# Mutations at the interface of a minibinder with 6-carboxy-5,6,7,8-tetrahydropterin synthase

The starting design is a 79-residue minibinder modelled against 6-carboxy-5,6,7,8-tetrahydropterin synthase from Chloroflexota. All structures and outcomes described here come from computation, and none from experiment.

Target: MSGSFQVRVEGVQFAAAHCATIGETCEPMHGHSYEVAAEVDGALAENSWVVDFVELKSILRKLCHELDHRFMLQTESRILKIESREGEWEVRTPAGAVYVLPASDVVALPIDNTTAERLAQWLSGRVWQAVGKKAVNNIKAVTVEVWEGPGQRAAHRRERLPVD

Starting design: GIPTSFPREQVRKALRVVREIFKEKGITEYEKYLDKAEKPVNSSVRVPYSTVEEILDVYFSAGLSIDELRKFVDFLRDV

Predicted complex (target, then binder):
Amino acid sequence: MSGSFQVRVEGVQFAAAHCATIGETCEPMHGHSYEVAAEVDGALAENSWVVDFVELKSILRKLCHELDHRFMLQTESRILKIESREGEWEVRTPAGAVYVLPASDVVALPIDNTTAERLAQWLSGRVWQAVGKKAVNNIKAVTVEVWEGPGQRAAHRRERLPVD
Amino acid sequence: GIPTSFPREQVRKALRVVREIFKEKGITEYEKYLDKAEKPVNSSVRVPYSTVEEILDVYFSAGLSIDELRKFVDFLRDV
Repeated sequence: MSGSFQVRVEGVQFAAAHCATIGETCEPMHGHSYEVAAEVDGALAENSWVVDFVELKSILRKLCHELDHRFMLQTESRILKIESREGEWEVRTPAGAVYVLPASDVVALPIDNTTAERLAQWLSGRVWQAVGKKAVNNIKAVTVEVWEGPGQRAAHRRERLPVD
Repeated sequence: GIPTSFPREQVRKALRVVREIFKEKGITEYEKYLDKAEKPVNSSVRVPYSTVEEILDVYFSAGLSIDELRKFVDFLRDV
């Protein structure tokens, strides 16, 4: 009945390195300056808000800080050979390249590839979990958008699970 | 960093807590999703993050606060 309203924050950035896989190959390690936006759809709640802009932007900044200045490692990859040892990660590519990275420089992500789509999916899940404060039942969906550079974005939308 | 997998026993506890809360509140329409999430929990010593994420999605979808759930299940404070 109350229409769906949207609250969007944008312009949050992080810089990170990665090597995504393409088919059975792995691209060379490189980095991007990512930009991230989050949108929350819902009904109005206290103060005629869907969610507080300041709180949503704070959530997004915290999540981006976890990725910032890190090598993002897709721990669910079926292509990379990944080994965790004391204080380090070892990553072997199909072509035989070997990366040995200090654990403090790595953020391990439970995704199969570090594409913009999977990063949007990861971040949307984290935002979804973080908006679990008061007025939770008014929130209908969360969308996170990820840019790897100007004009190129992927987005992922999470909605409440349907019931019969 | 955020754990990419979890000991099975931790996730079993989370499932039990969620089911008890749903029972207390009379929430029955999400049980099929909890049943689905429980399959990986019963079949592996280490449960993947995606299963924990699914449990949290179910809880949130039922209109309940994940922050309040974290108060009852310690490892979820790191998720």

Residues numbered above 100 belong to the target; all others named here are the binder's. Helix 3 of the binder, from Y49 to S61, lies across the target helix bearing W122, W128 and Q129, and reaches R158, R160 and L161. E29, Y30 and Y33 meet the target's tail at L161–V163. I66 and D67 of helix 4 sit against Q129 and K133, while I2 and T4 lie near W122 and P110.

Each step mutates the parent, the best design so far, and is compared with it.

## Helix 3 and the flanking loops

Step 1 combines E53N with G63W and is predicted to be severely damaging. The variant has no reliable binding mode. Asparagine cannot keep the salt bridge from E53 to R158, and tryptophan adds bulk to a loop beside N137 and R160. Either could be responsible.

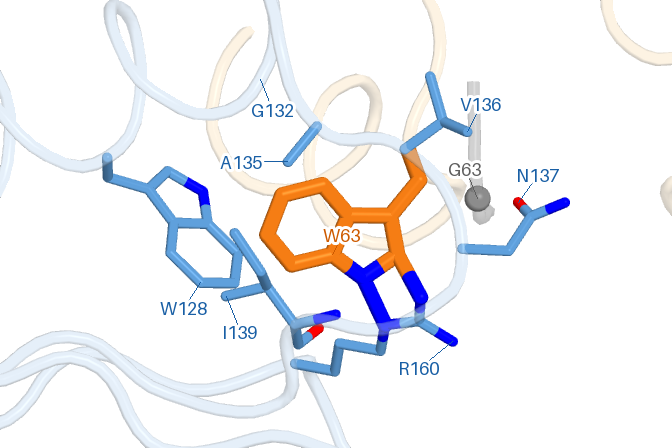
G63W near target W128, N137 and R160, with the old side chain in gray, the new one in orange and target residues in blue. These views use one predicted model apiece and draw its polar contacts as dashes; the text goes by what most predictions agree on, which may be fewer bonds.

In step 2, E29D and Y49F bring a large predicted loss, and the binder cannot be placed with confidence. In the parent, E29 touches V163, while Y49 rests against P110 and W122 and hydrogen-bonds to Q129. Phenylalanine lacks the hydroxyl for that bond, a plausible cause, though the shortened residue 29 may contribute.

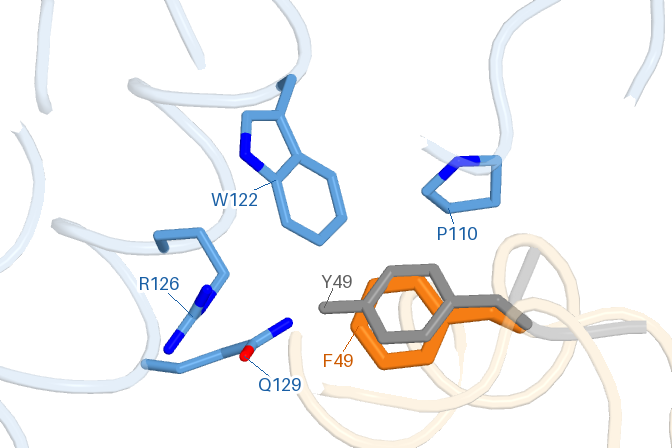
Y49F overlaid on the parent's pose, with target P110, W122 and Q129.

Step 3 introduces Y33E and S65R, and the predicted effect is strongly negative, again with no dependable pose. Y33 had covered L161 and P162 and hydrogen-bonded to the P162 backbone; a charged glutamate seems ill suited to that nonpolar patch. Arginine at 65 could also be repelled by nearby K133.

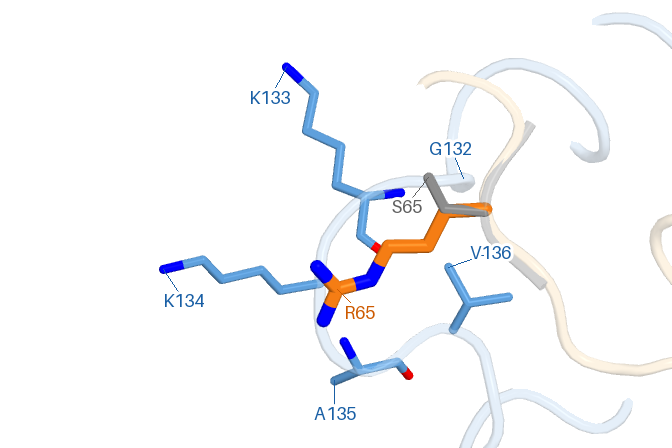
S65R overlaid on the parent's pose, beside target G132, K133 and K134.

E53D, in step 4, is predicted to be tolerated. The shorter acid keeps the salt bridge with R158 and adds a hydrogen bond to Q129, suggesting that either length serves. The starting design remains the parent.

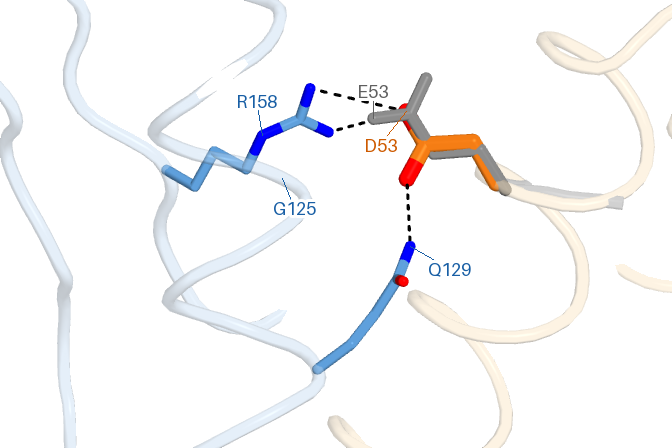
E53D with target G125, Q129 and R158.

## The junction of helices 3 and 4

Step 5 pairs F60Q with R70E and is expected to enhance affinity. F60 had lain against W128, V131, G132, V136 and R160. Glutamine covers less surface but hydrogen-bonds to W128, including its backbone, and retains the backbone bond to R160. S61 loses its packing against R160. R70 only grazed Q129, and E70 finds no stable partner here, although its charge may suit neighbouring K133. The contributions cannot be separated, and both mutations are carried forward.

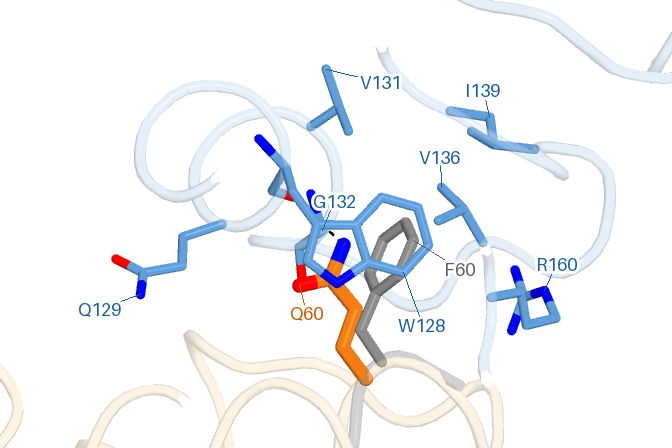
F60Q among target W128, G132, V136 and R160.

With I66L in step 6, the modelled interface is about as good as before. Leucine preserves the contacts with Q129 and G132 and also touches K133. The hydrogen bonds to G132 and K133 run between backbones, which probably explains why the swap matters little. The parent keeps I66.

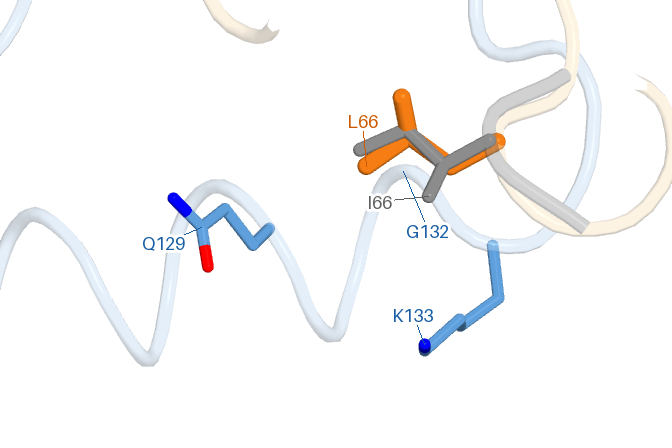
I66L against target Q129, G132 and K133.

Step 7 combines E29Q with I66L, for no appreciable predicted change. Glutamine touches V163 as glutamate did, and L66 behaves as in step 6. Neither is retained.

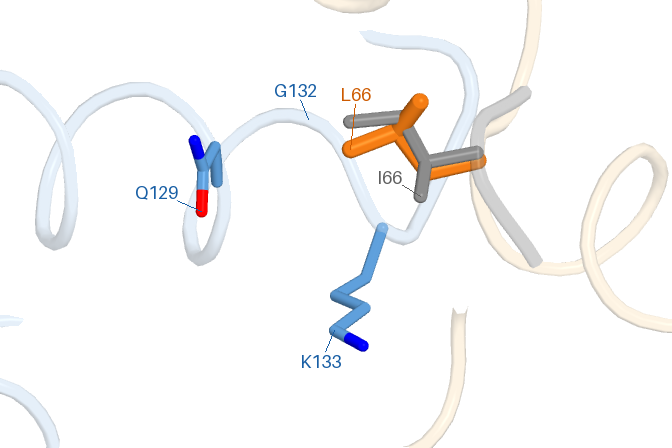
I66L, from the E29Q/I66L variant, with target Q129, G132 and K133.

For D57F and S65P in step 8, the modelled interface improves. D57 had hydrogen-bonded to W128 and touched L161; phenylalanine spreads across W128, R158, E159 and L161, a surface that appears to suit an aromatic ring. Proline gives up the serine's hydrogen bond to the K133 backbone but stays against K134 and A135, and may stiffen the loop. Elsewhere, Y30 gains a hydrogen bond to the L161 backbone and Q60 loses contact with G132. The two mutations, untested separately, enter the parent together.

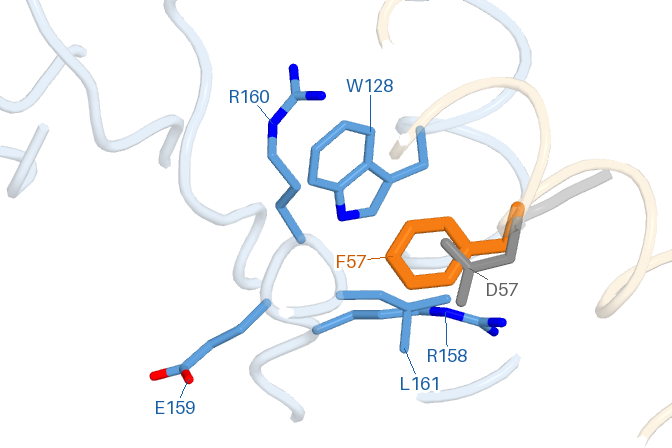
D57F beside target W128, R158, E159 and L161.

## Around the target's C-terminal segment

Step 9, Y30Q with P65H, is expected to reduce affinity sharply. Glutamine only brushes the tail, losing the tyrosine's bond to L161 and its packing against L161 and V163. Histidine still meets K134 and A135, but the backbone bonds from Q60 to R160 and from I66 to K133 disappear, as does the contact of F57 with E159. A looser tail contact or an altered loop could account for this.

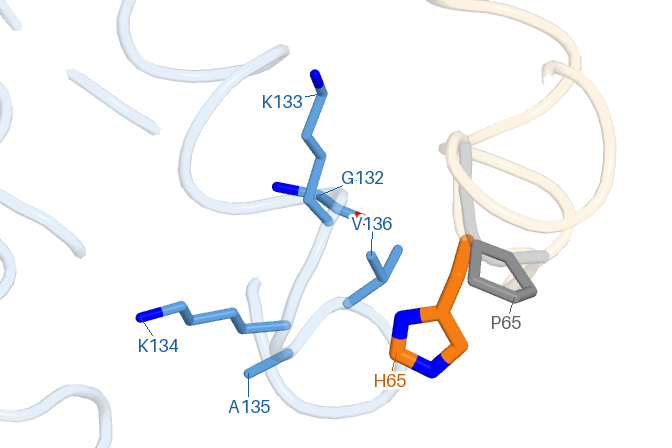
P65H next to target K133, K134 and A135.

F57Q and A62M follow in step 10, and the modelled interface deteriorates markedly. Q57 keeps none of the ring's contacts steadily, while M62, like alanine, merely skims R160. Y49 also loses its bond to Q129, and P65 and I66 lose some packing. Removal of the ring is the likelier cause, though it is not isolated.

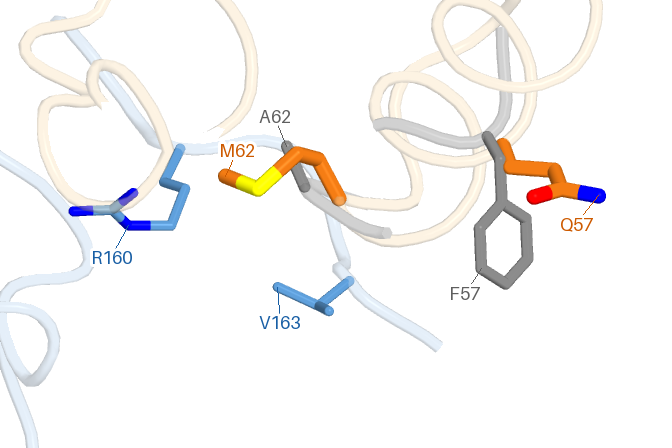
F57Q and A62M near target R160 and V163, with the parent overlaid on the new pose.

In step 11, K32F together with E53H is predicted to be highly damaging, and no trustworthy complex emerges. Histidine removes the negative charge facing R158, as asparagine did in step 1. Phenylalanine replaces a lysine lying loosely beside D164. The pattern suggests that position 53 needs an acid, but both unfavorable variants carry a second mutation.

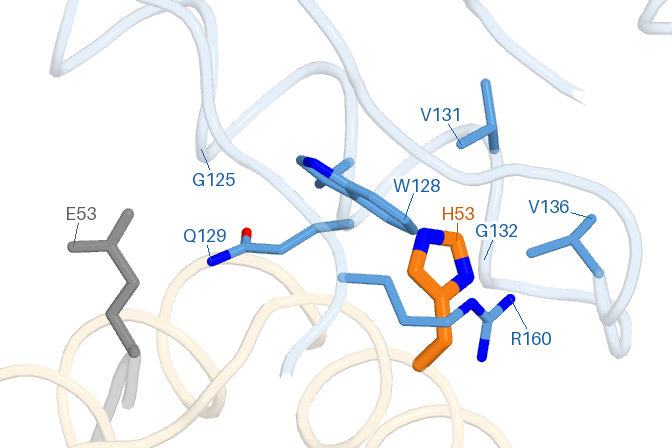
E53H overlaid on the parent's pose, with target G125, W128 and Q129.

Step 12 makes E54L alone, and the predicted effect is positive. Glutamate had only a glancing contact with R158, and leucine has an equally faint one with L161. Elsewhere, T4 settles against A108 and L56 against Q129, while Y30 lets go of L161. The local contacts do not explain the gain; leucine may stabilise helix 3 or adjust its seating. E54L is carried forward.

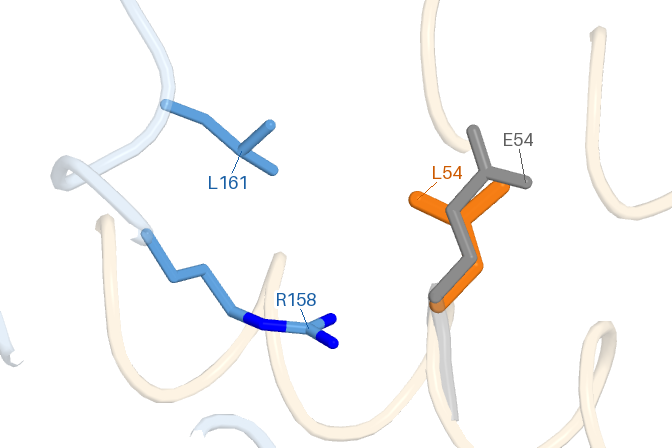
E54L near target R158 and L161.

## The rim of the interface

V79I, at the binder's C terminus, gives a large predicted loss in step 13. Valine was only marginally in touch with R126 and Q129, and isoleucine makes no lasting contact. The binder nevertheless moves: T4 leaves A108, and Y49 loses both W122 and its bond to Q129. Why one added methyl group does this is unclear.

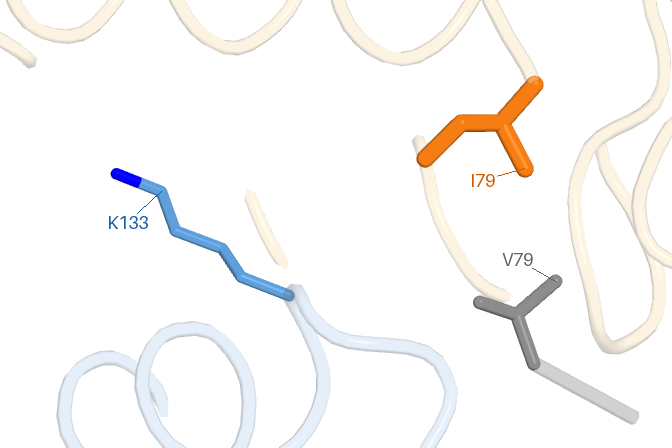
V79I near target K133, with the parent overlaid on the new pose.

Step 14 joins E29I to G63Y and is expected to reduce affinity substantially. Isoleucine loses the contact with V163. Tyrosine reaches W128, R158 and R160, but Y33 parts from P162, Y49 from W122 and F57 from E159. The new ring may compete for the surface that F57 occupies. As in step 1, bulk at 63 accompanies a loss without being tested alone.

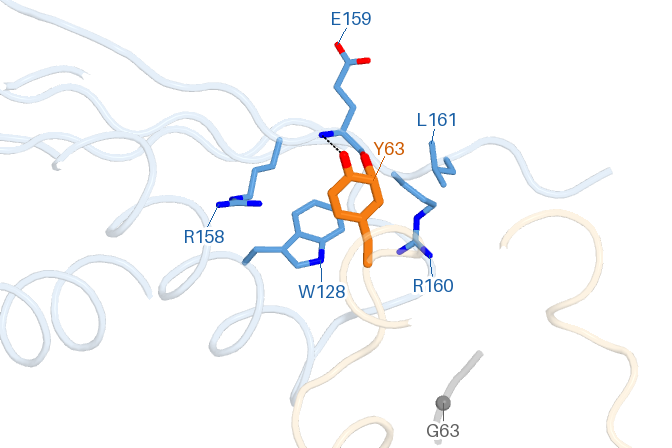
G63Y against target W128, R158 and R160, with the parent overlaid on the new pose.

V58I and I66L, in step 15, are predicted to be neutral. I58 touches L161 as valine did. L66 keeps Q129 and the backbone bonds, with less packing against G132 and K133. Y30 regains L161 while L56 loses Q129, and the parent is unchanged.

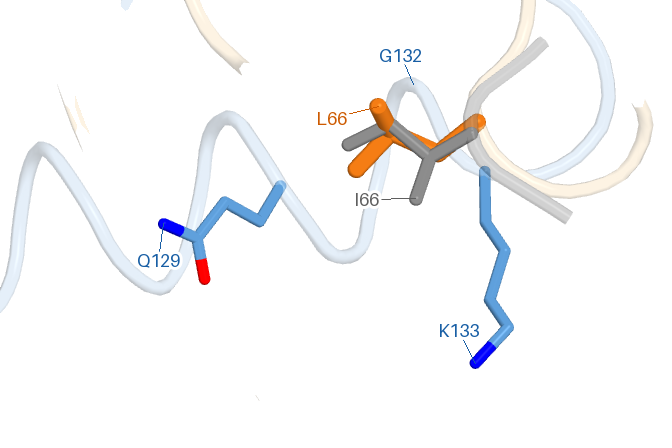
I66L, from the V58I/I66L variant, beside target Q129, G132 and K133.

Step 16 tests E29Q alone, and the predicted effect is negligible. The contact with V163 persists, so the charge appears dispensable. The mutation is not kept.

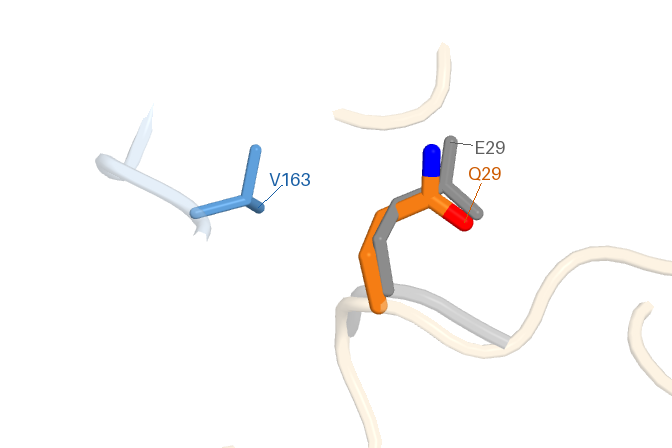
E29Q beside target V163.

## The final interface

The best design comes from step 12 and carries E54L, D57F, F60Q, S65P and R70E. It is predicted to be far better than the start, with a confidently modelled interface that includes salt bridges from K32 to D164 and from E70 to K133.

Final design: GIPTSFPREQVRKALRVVREIFKEKGITEYEKYLDKAEKPVNSSVRVPYSTVELILFVYQSAGLPIDELEKFVDFLRDV

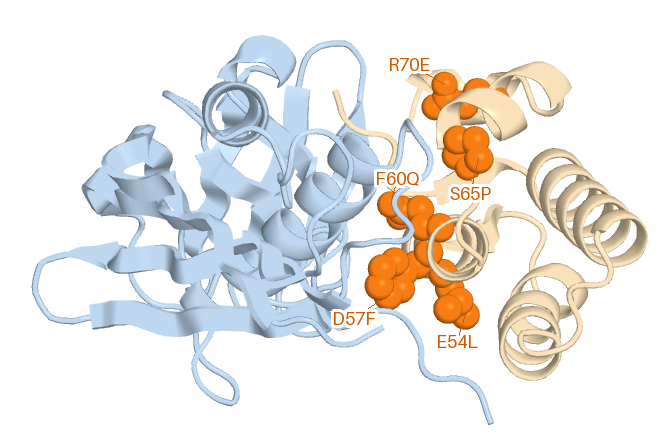
The final complex, with the target in pale blue, the binder in pale orange and the side chains that differ from the start as orange spheres.

The predictions favor an interface centred on helix 3: tyrosine at 49 reaching W122 and Q129, an acid at 53 facing R158, an aromatic ring at 57 over W128 and L161, and glutamine at 60 hydrogen-bonding to W128. On either side, they favor tyrosines at 30 and 33 along the target's tail, and proline at 65 with an aliphatic residue at 66, whose backbone bonds to G132 and K133. Most of these preferences are inferred from paired mutations. Leucine at 54 is favored on its own, and positions 29, 58 and 66 accept certain conservative swaps.

The predictions argue against removing the acid at 53, the hydroxyl at 49 or the rings at 30, 33 and 57. They also discourage bulky residues at 63, arginine or histidine at 65, and isoleucine at 79.